Biochemist: The target is a putative Se/S carrier protein-like domain-containing protein from Bacillota.

Target sequence: MKEYYIAVFKSKNYAMQIFYTLENHGYYFFNLISTPAQISGGCGYSIKFNRLSDIEYFRIVAGDLNSILQGVYSVERINGKRYYENITI

Starting binder: MSLEEILKKLENFDKDQVTLTPEEDAMIRRFVSGMEIDPDDEDISDSAIIQAAALFAYARLQDNPSPEREPRGLALAARLVELLLEKKEKAKQ

Predicted complex (target, then binder):
């Protein structure tokens, strides 16, 4: 059962810049988290969100997702452990 | 100002220089509520918290490029460090 999603950015600056901007727009549906160690290539911080459709808020504040995103992961908890799956968006 | 310069200034920042307005304090508290300390995450170090606050100050400079208020931006970041350290301590309980 998918629990939530994580947006991983190409730079630690992007994650904070996007989160800051989302908060300034009043979009409070996101959390800034440390990038899970299980996700290779992550850099410091990522943005957690609950509905895949909410990724469109990143487009509103940043425009071109391809230039800023490293990937998006779905997160599932099975027997108390978290599993991360890179998904196509 | 570079992220590295912000980190250095934040480490030496005198919080008594600048008093935040109630609106600024409320904004920082809302920001902290959106920053998650995962109870499954073993350790968010104090240096990681300081780095997050420096990234916040850097993002604010990019959003508002005015050179006007470096001390105010540092005061906001210092408040963020304070509140994140409190949140980390509460998460240990």
């Amino acid at each position: 059962m998918k629990e939530y999603y994580i947006a991983v950015f190409k730079s630690k600056n992007y994650a904070m810049q996007i989160f800051y901007t989302l908060e300034n727009h009043g979009y409070y549906f996101f959390n800034l988290i440390s990038t899970p160690a299980q996700i290779s290539g992550g850099c410091g911080y990522s943005i957690k969100f609950n509905r895949l459709s909410d990724i469109e808020y990143f487009r509103i504040v940043a425009g071109d997702l391809n230039s800023i995103l490293q990937g998006v992961y779905s997160v599932e908890r099975i027997n108390g452990k978290r599993y991360y799956e890179n998904i196509t968006i | 100002m570079s992220l590295e310069e912000i980190l250095k200034k934040l480490e030496n920042f005198d919080k008594d220089q600048v008093t935040l307005t109630p609106e600024e304090d409320a904004m920082i508290r809302r920001f902290v509520s959106g920053m998650e300390i995962d109870p499954d995450d073993e350790d968010i170090s104090d240096s990681a918290i300081i780095q997050a606050a420096a990234l916040f100050a850097y993002a604010r400079l990019q959003d508002n490029p005015s050179p006007e208020r470096e001390p105010r931006g540092l005061a906001l970041a210092a408040r963020l460090v304070e509140l994140l350290l409190e949140k980390k301590e509460k998460a240990k309980q």

Structural biologist: All structures and binding effects here are computed, not measured.

Biochemist: The first round is D40T+A52S+Q62M. Tighter, looser or the same?

Structural biologist: Predicted to be much looser, so the start remains the incumbent. Replacing binder Asp40 removes loop salt bridges to target Arg77 and Arg82, and neighbouring Asp38 loses its bridge too. That may outweigh Ser52's new hydrogen bond to target Tyr45. Position 62 only grazes target Gln17 either way.

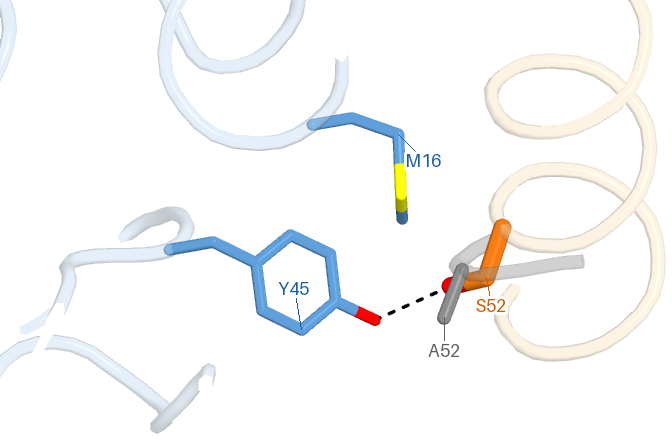
A52S near target Met16 and Tyr45, with the old side chain gray, the new orange and target residues blue. These views use one predicted model apiece and draw its polar contacts as dashes; the description keeps to bonds found in a majority of the models.

Biochemist: Which way, if any, does A52L move binding?

Structural biologist: Upward in the prediction, making this the incumbent. In the binder's third helix, Ala52 touches only target Tyr45, whereas leucine also reaches Met16. The larger hydrophobic side chain probably fills that space better.

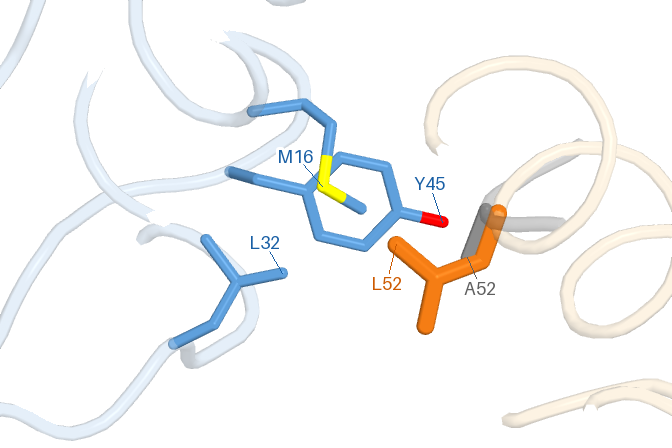
A52L with target Met16, Leu32 and Tyr45.

Biochemist: Is E42D bad news for binding?

Structural biologist: It's neutral in the prediction, and isn't kept. Neither acid at this binder loop position holds a lasting contact. Binder Asp40 gains salt bridges to target Arg77 and Arg82, without evident benefit.

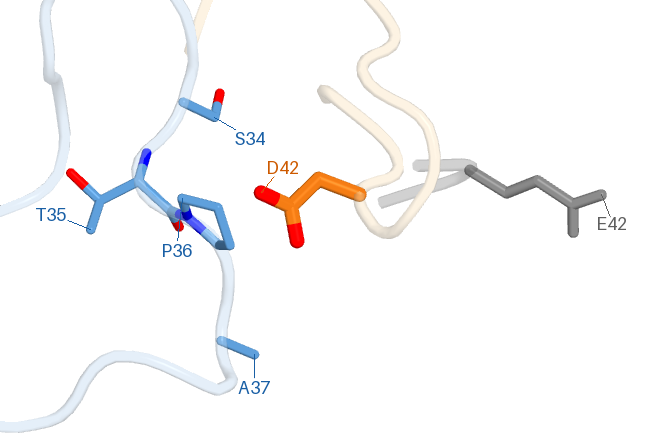
E42D, with the old binder overlaid on the new pose, near target Ser34, Thr35, Pro36 and Ala37.

Biochemist: Does M27L+F31M+G34N, in the second helix, improve the binder?

Structural biologist: It appears not; predicted binding worsens, so the incumbent stays. Binder Met31 keeps phenylalanine's contacts with target Phe19 and Glu23 but loses Tyr20. Asn34 adds contact with target Phe19 and hydrogen bonds to Glu23 and the Tyr28 backbone. Position 27 stays unengaged. These contacts don't single out a culprit.

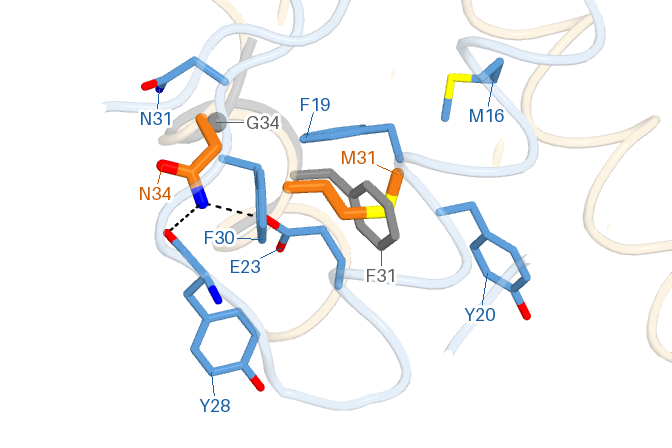
G34N and F31M with target residues including Phe19, Tyr20, Glu23 and Tyr28.

Biochemist: Suppose we have F31I+F56M+Y58F. A poorer binder?

Structural biologist: Yes, predicted to be far poorer, and it's dropped. The incumbent's aromatics at these positions cover target Asn13, Met16, Phe19, Tyr20 and Glu23. The variant has no reliable placement on the target, so its contacts can't be interpreted.

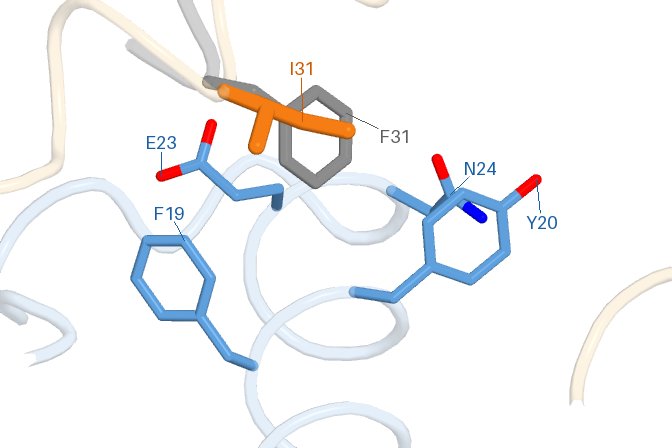
F31I with target Phe19, Tyr20, Glu23 and Asn24.

Biochemist: What's the verdict on G34N+Q51E+R60Y?

Structural biologist: Tighter, as modelled, and all are carried forward. Asn34 keeps glycine's backbone pairing with target Leu32, adding contact with Phe19 and hydrogen bonds to Glu23 and the Tyr28 backbone. In the third helix, Gln51 only brushes target Lys12, but glutamate's negative charge allows a salt bridge, and it also hydrogen-bonds to Tyr45. Tyr60 replaces arginine against target Tyr20. The credit can't be divided.

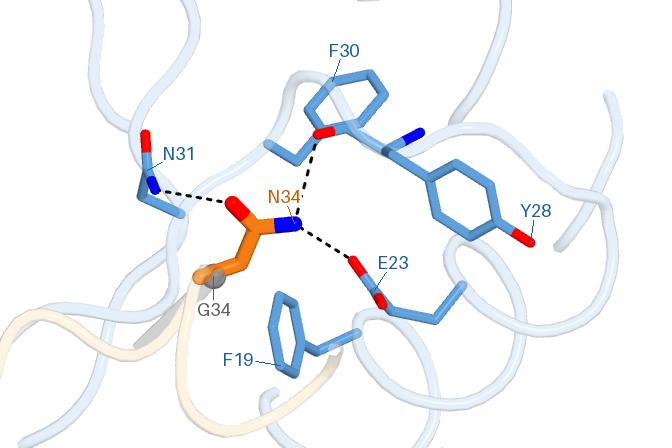
G34N with target Phe19, Glu23, Tyr28, Phe30 and Asn31.

Biochemist: Where does F31M alone take binding?

Structural biologist: Upward, by prediction, giving a new incumbent. Methionine retains the ring's contacts with target Phe19, Tyr20 and Glu23. Binder Met27 now reaches Glu23, though Asn34 loses its hydrogen bond there. A flexible chain may fit this surface better. The earlier loss with F31M could therefore reflect M27L or the different background.

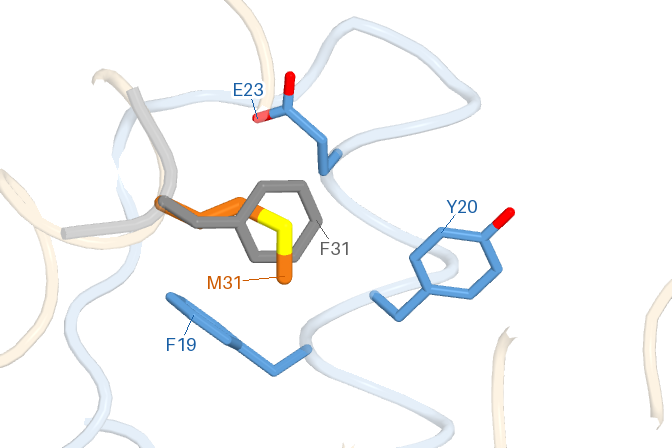
F31M with target Phe19, Tyr20 and Glu23.

Biochemist: Does Q62F spell trouble?

Structural biologist: No, predicted binding is about unchanged, and we keep Gln62. That third-helix glutamine has no persistent contact, and phenylalanine merely skims target Gln17, probably burying little surface.

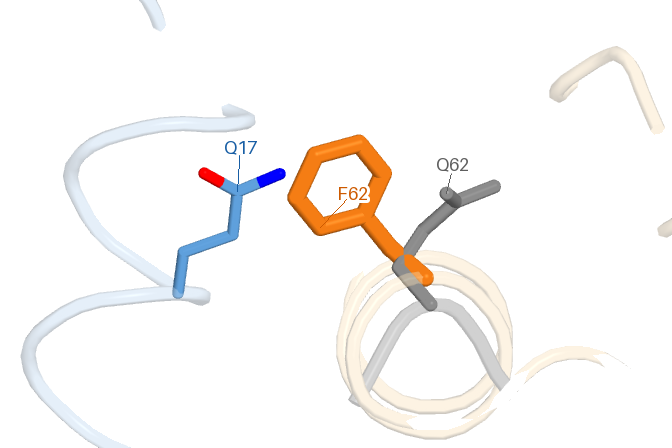
Q62F beside target Gln17.

Biochemist: Is L55E an improvement?

Structural biologist: It appears not; modelled binding weakens, so leucine stays. From the third helix, Leu55 nestles among target Lys12, Asn13, Met16 and Tyr45. Glutamate retains only Met16, and binder Glu51 loses its hydrogen bond to Tyr45. A charge seems ill suited to this spot, despite the nearby lysine.

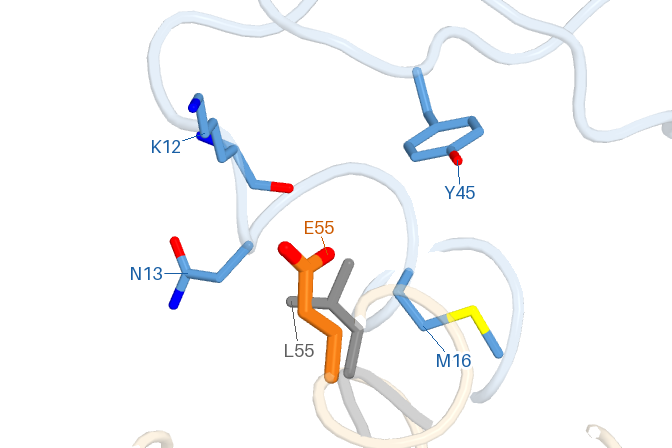
L55E with target Lys12, Asn13, Met16 and Tyr45.

Biochemist: Would E51F+F56I+A59K make a poorer binder?

Structural biologist: Yes, far poorer in the prediction, so it's set aside. Phe51 cannot make the salt bridge to target Lys12 or the hydrogen bond to Tyr45. Ile56 preserves contact with target Met16 and Tyr20. Lys59 keeps Tyr20 but loses alanine's contacts with Met16 and Gln17. The changes at 51 and 59 are both plausible causes.

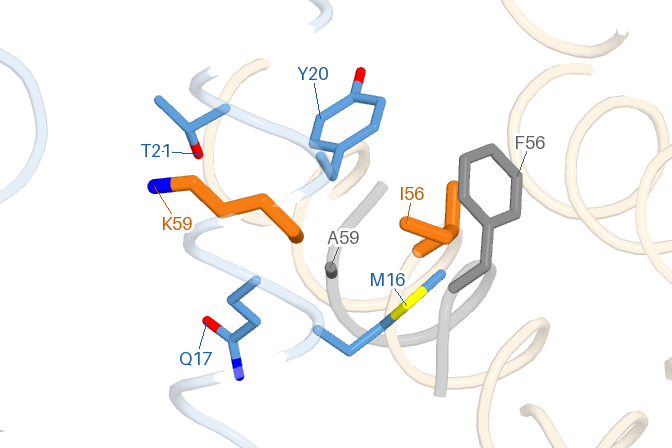
A59K and F56I with target Met16, Gln17, Tyr20 and Thr21.

Biochemist: Tighter, looser or the same with M31F+E51K+A59F?

Structural biologist: Looser, as computed, and the incumbent stands. Lys51 disengages, perhaps repelled by target Lys12. Phe31 adds contact with target Met16, but reverses a favorable substitution. Phe59 touches the same target residues as alanine, so its share is unclear.

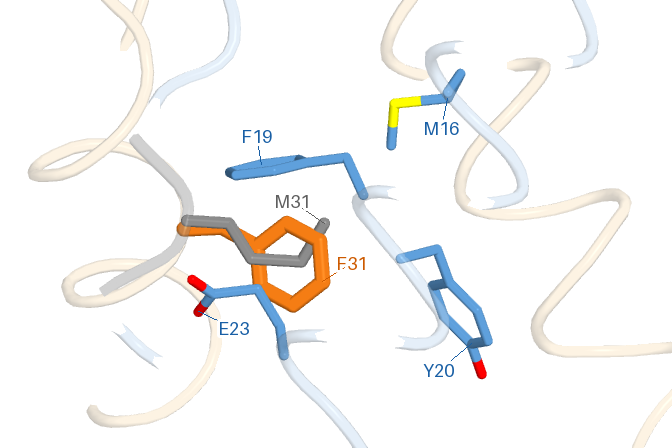
M31F with target Met16, Phe19, Tyr20 and Glu23.

Biochemist: Does I44L shift binding either way?

Structural biologist: Predicted binding stays put, and Ile44 remains. Neither side chain in this binder loop engages the target.

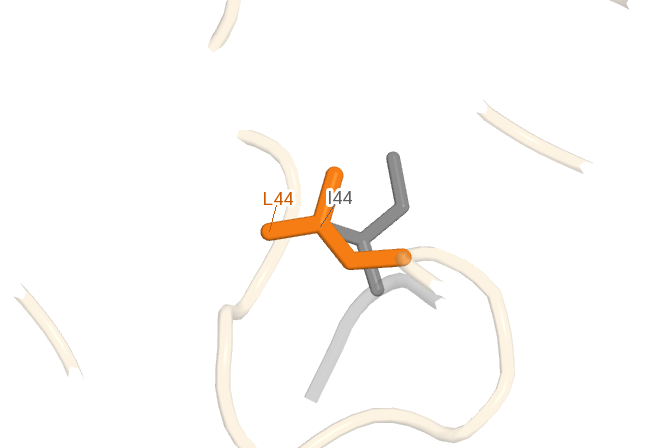
I44L, with no target residue close enough to draw.

Biochemist: Is M31V+E36D+A59F bad news?

Structural biologist: Yes, predicted binding suffers, and none is kept. Short, branched Val31 only grazes target Phe19 and Glu23, and loses Tyr20. In the binder loop, Asp36 keeps the backbone pairing with target Leu32 but loses glutamate's salt bridge to Lys48, presumably for lack of reach. Phe59 again retains alanine's partners. No substitution is isolated here.

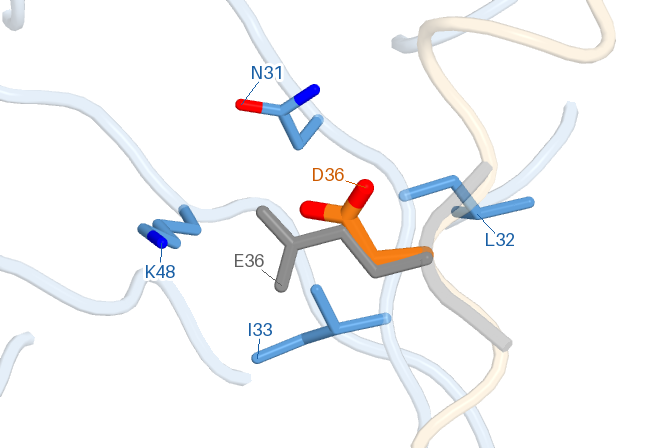
E36D with target Asn31, Leu32, Ile33 and Lys48.

Biochemist: Is the binder improved by L55A?

Structural biologist: Apparently not; computed binding worsens, so Leu55 stays. Alanine keeps target Asn13 and Met16 but loses Lys12 and Tyr45, and binder Glu51 again loses its Tyr45 hydrogen bond. Together with L55E, this suggests the position needs hydrophobic bulk, which may also support its neighbour.

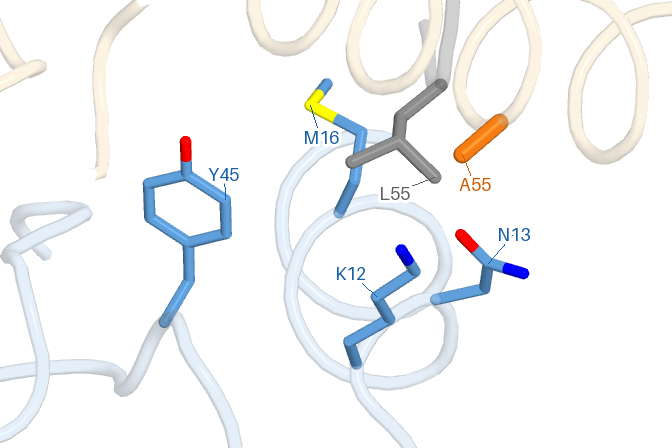
L55A with target Lys12, Asn13, Met16 and Tyr45.

Biochemist: Suppose A75G is present. Is the binder poorer?

Structural biologist: No, it's predicted to be about as good, and alanine stays. Glycine can destabilize helices, but this fourth-helix position is off the interface with either residue.

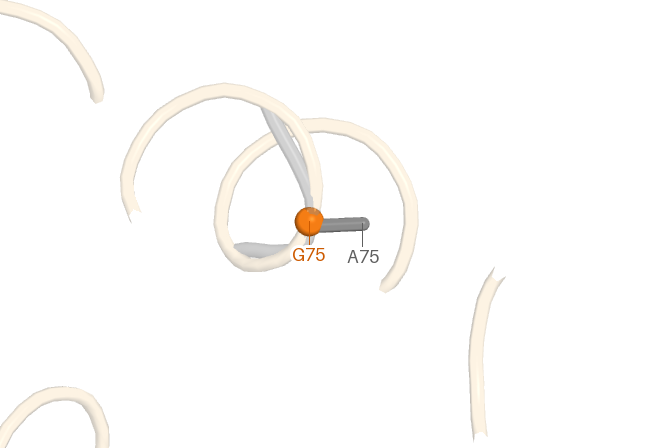
A75G, with no target residue within drawing range.

Biochemist: And your verdict on T19E?

Structural biologist: About the same predicted binding, so it isn't adopted. Like threonine, glutamate in this binder loop finds no partner on the target.

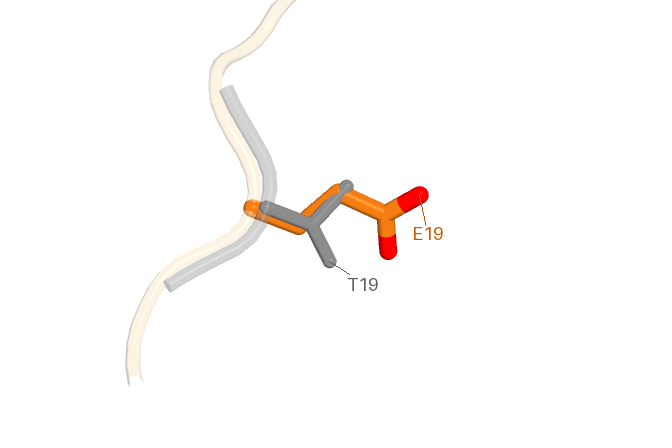
T19E, with no target residue near enough to show.

Biochemist: In what direction does E42D move binding on the current incumbent?

Structural biologist: Neither, by prediction, and Glu42 stays. The loop residue again makes no lasting target contact at either length.

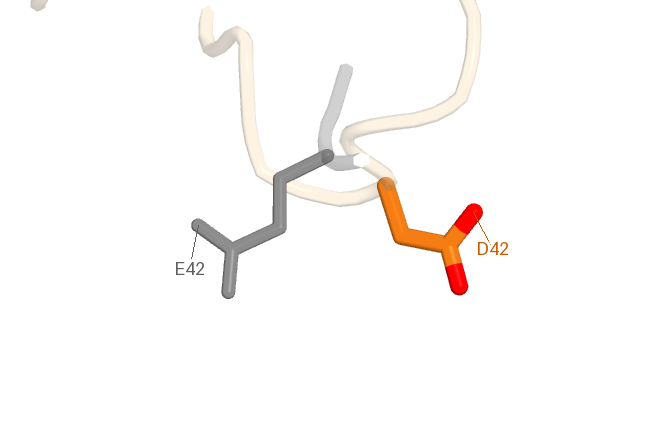
E42D, with the old binder overlaid on the new pose and no target residue close enough to draw.

Biochemist: Which design is best overall?

Structural biologist: The one carrying F31M+G34N+Q51E+A52L+R60Y. It's predicted to bind far better than the start, with a confidently modelled interface.

Final binder: MSLEEILKKLENFDKDQVTLTPEEDAMIRRMVSNMEIDPDDEDISDSAIIELAALFAYAYLQDNPSPEREPRGLALAARLVELLLEKKEKAKQ

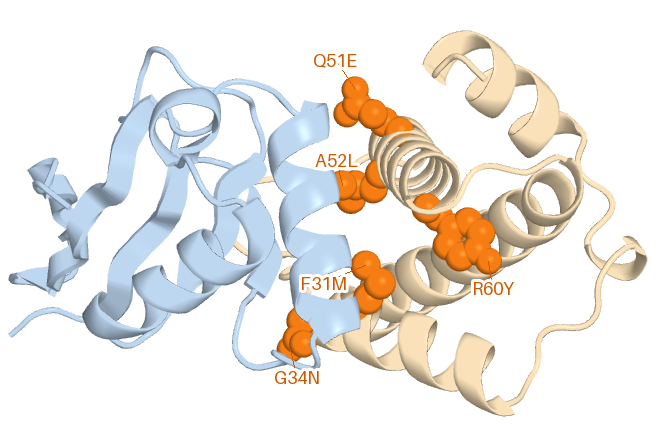
The final complex, with the target pale blue, the binder pale orange and side chains that differ from the start as orange spheres.

Biochemist: So what does this target want from a binder?

Structural biologist: The predictions favor hydrophobic coverage of the target's Met16, Phe19, Tyr20 and Tyr45. The clearest binder preferences are leucine over alanine at 52, leucine over alanine or glutamate at 55, and flexible methionine over phenylalanine at 31. Aromatic Phe56, Tyr58 and Tyr60 and small Ala59 complete that face, though none is tested alone.

Around it, the favored design has matched polar partners: binder Glu51 for target Lys12 and Tyr45, long Glu36 for Lys48, and Asn34 for the Tyr28 backbone, with binder positions 34 and 36 both pairing with the Leu32 backbone. The evidence for these comes from combined substitutions.

The predictions argue against shrinking Leu55 or making it acidic. More tentatively, avoid losing the acid at 51, shortening Glu36, enlarging Ala59 or putting valine or isoleucine at 31. The single substitutions at binder positions 19, 42, 44, 62 and 75 offer no predicted gain.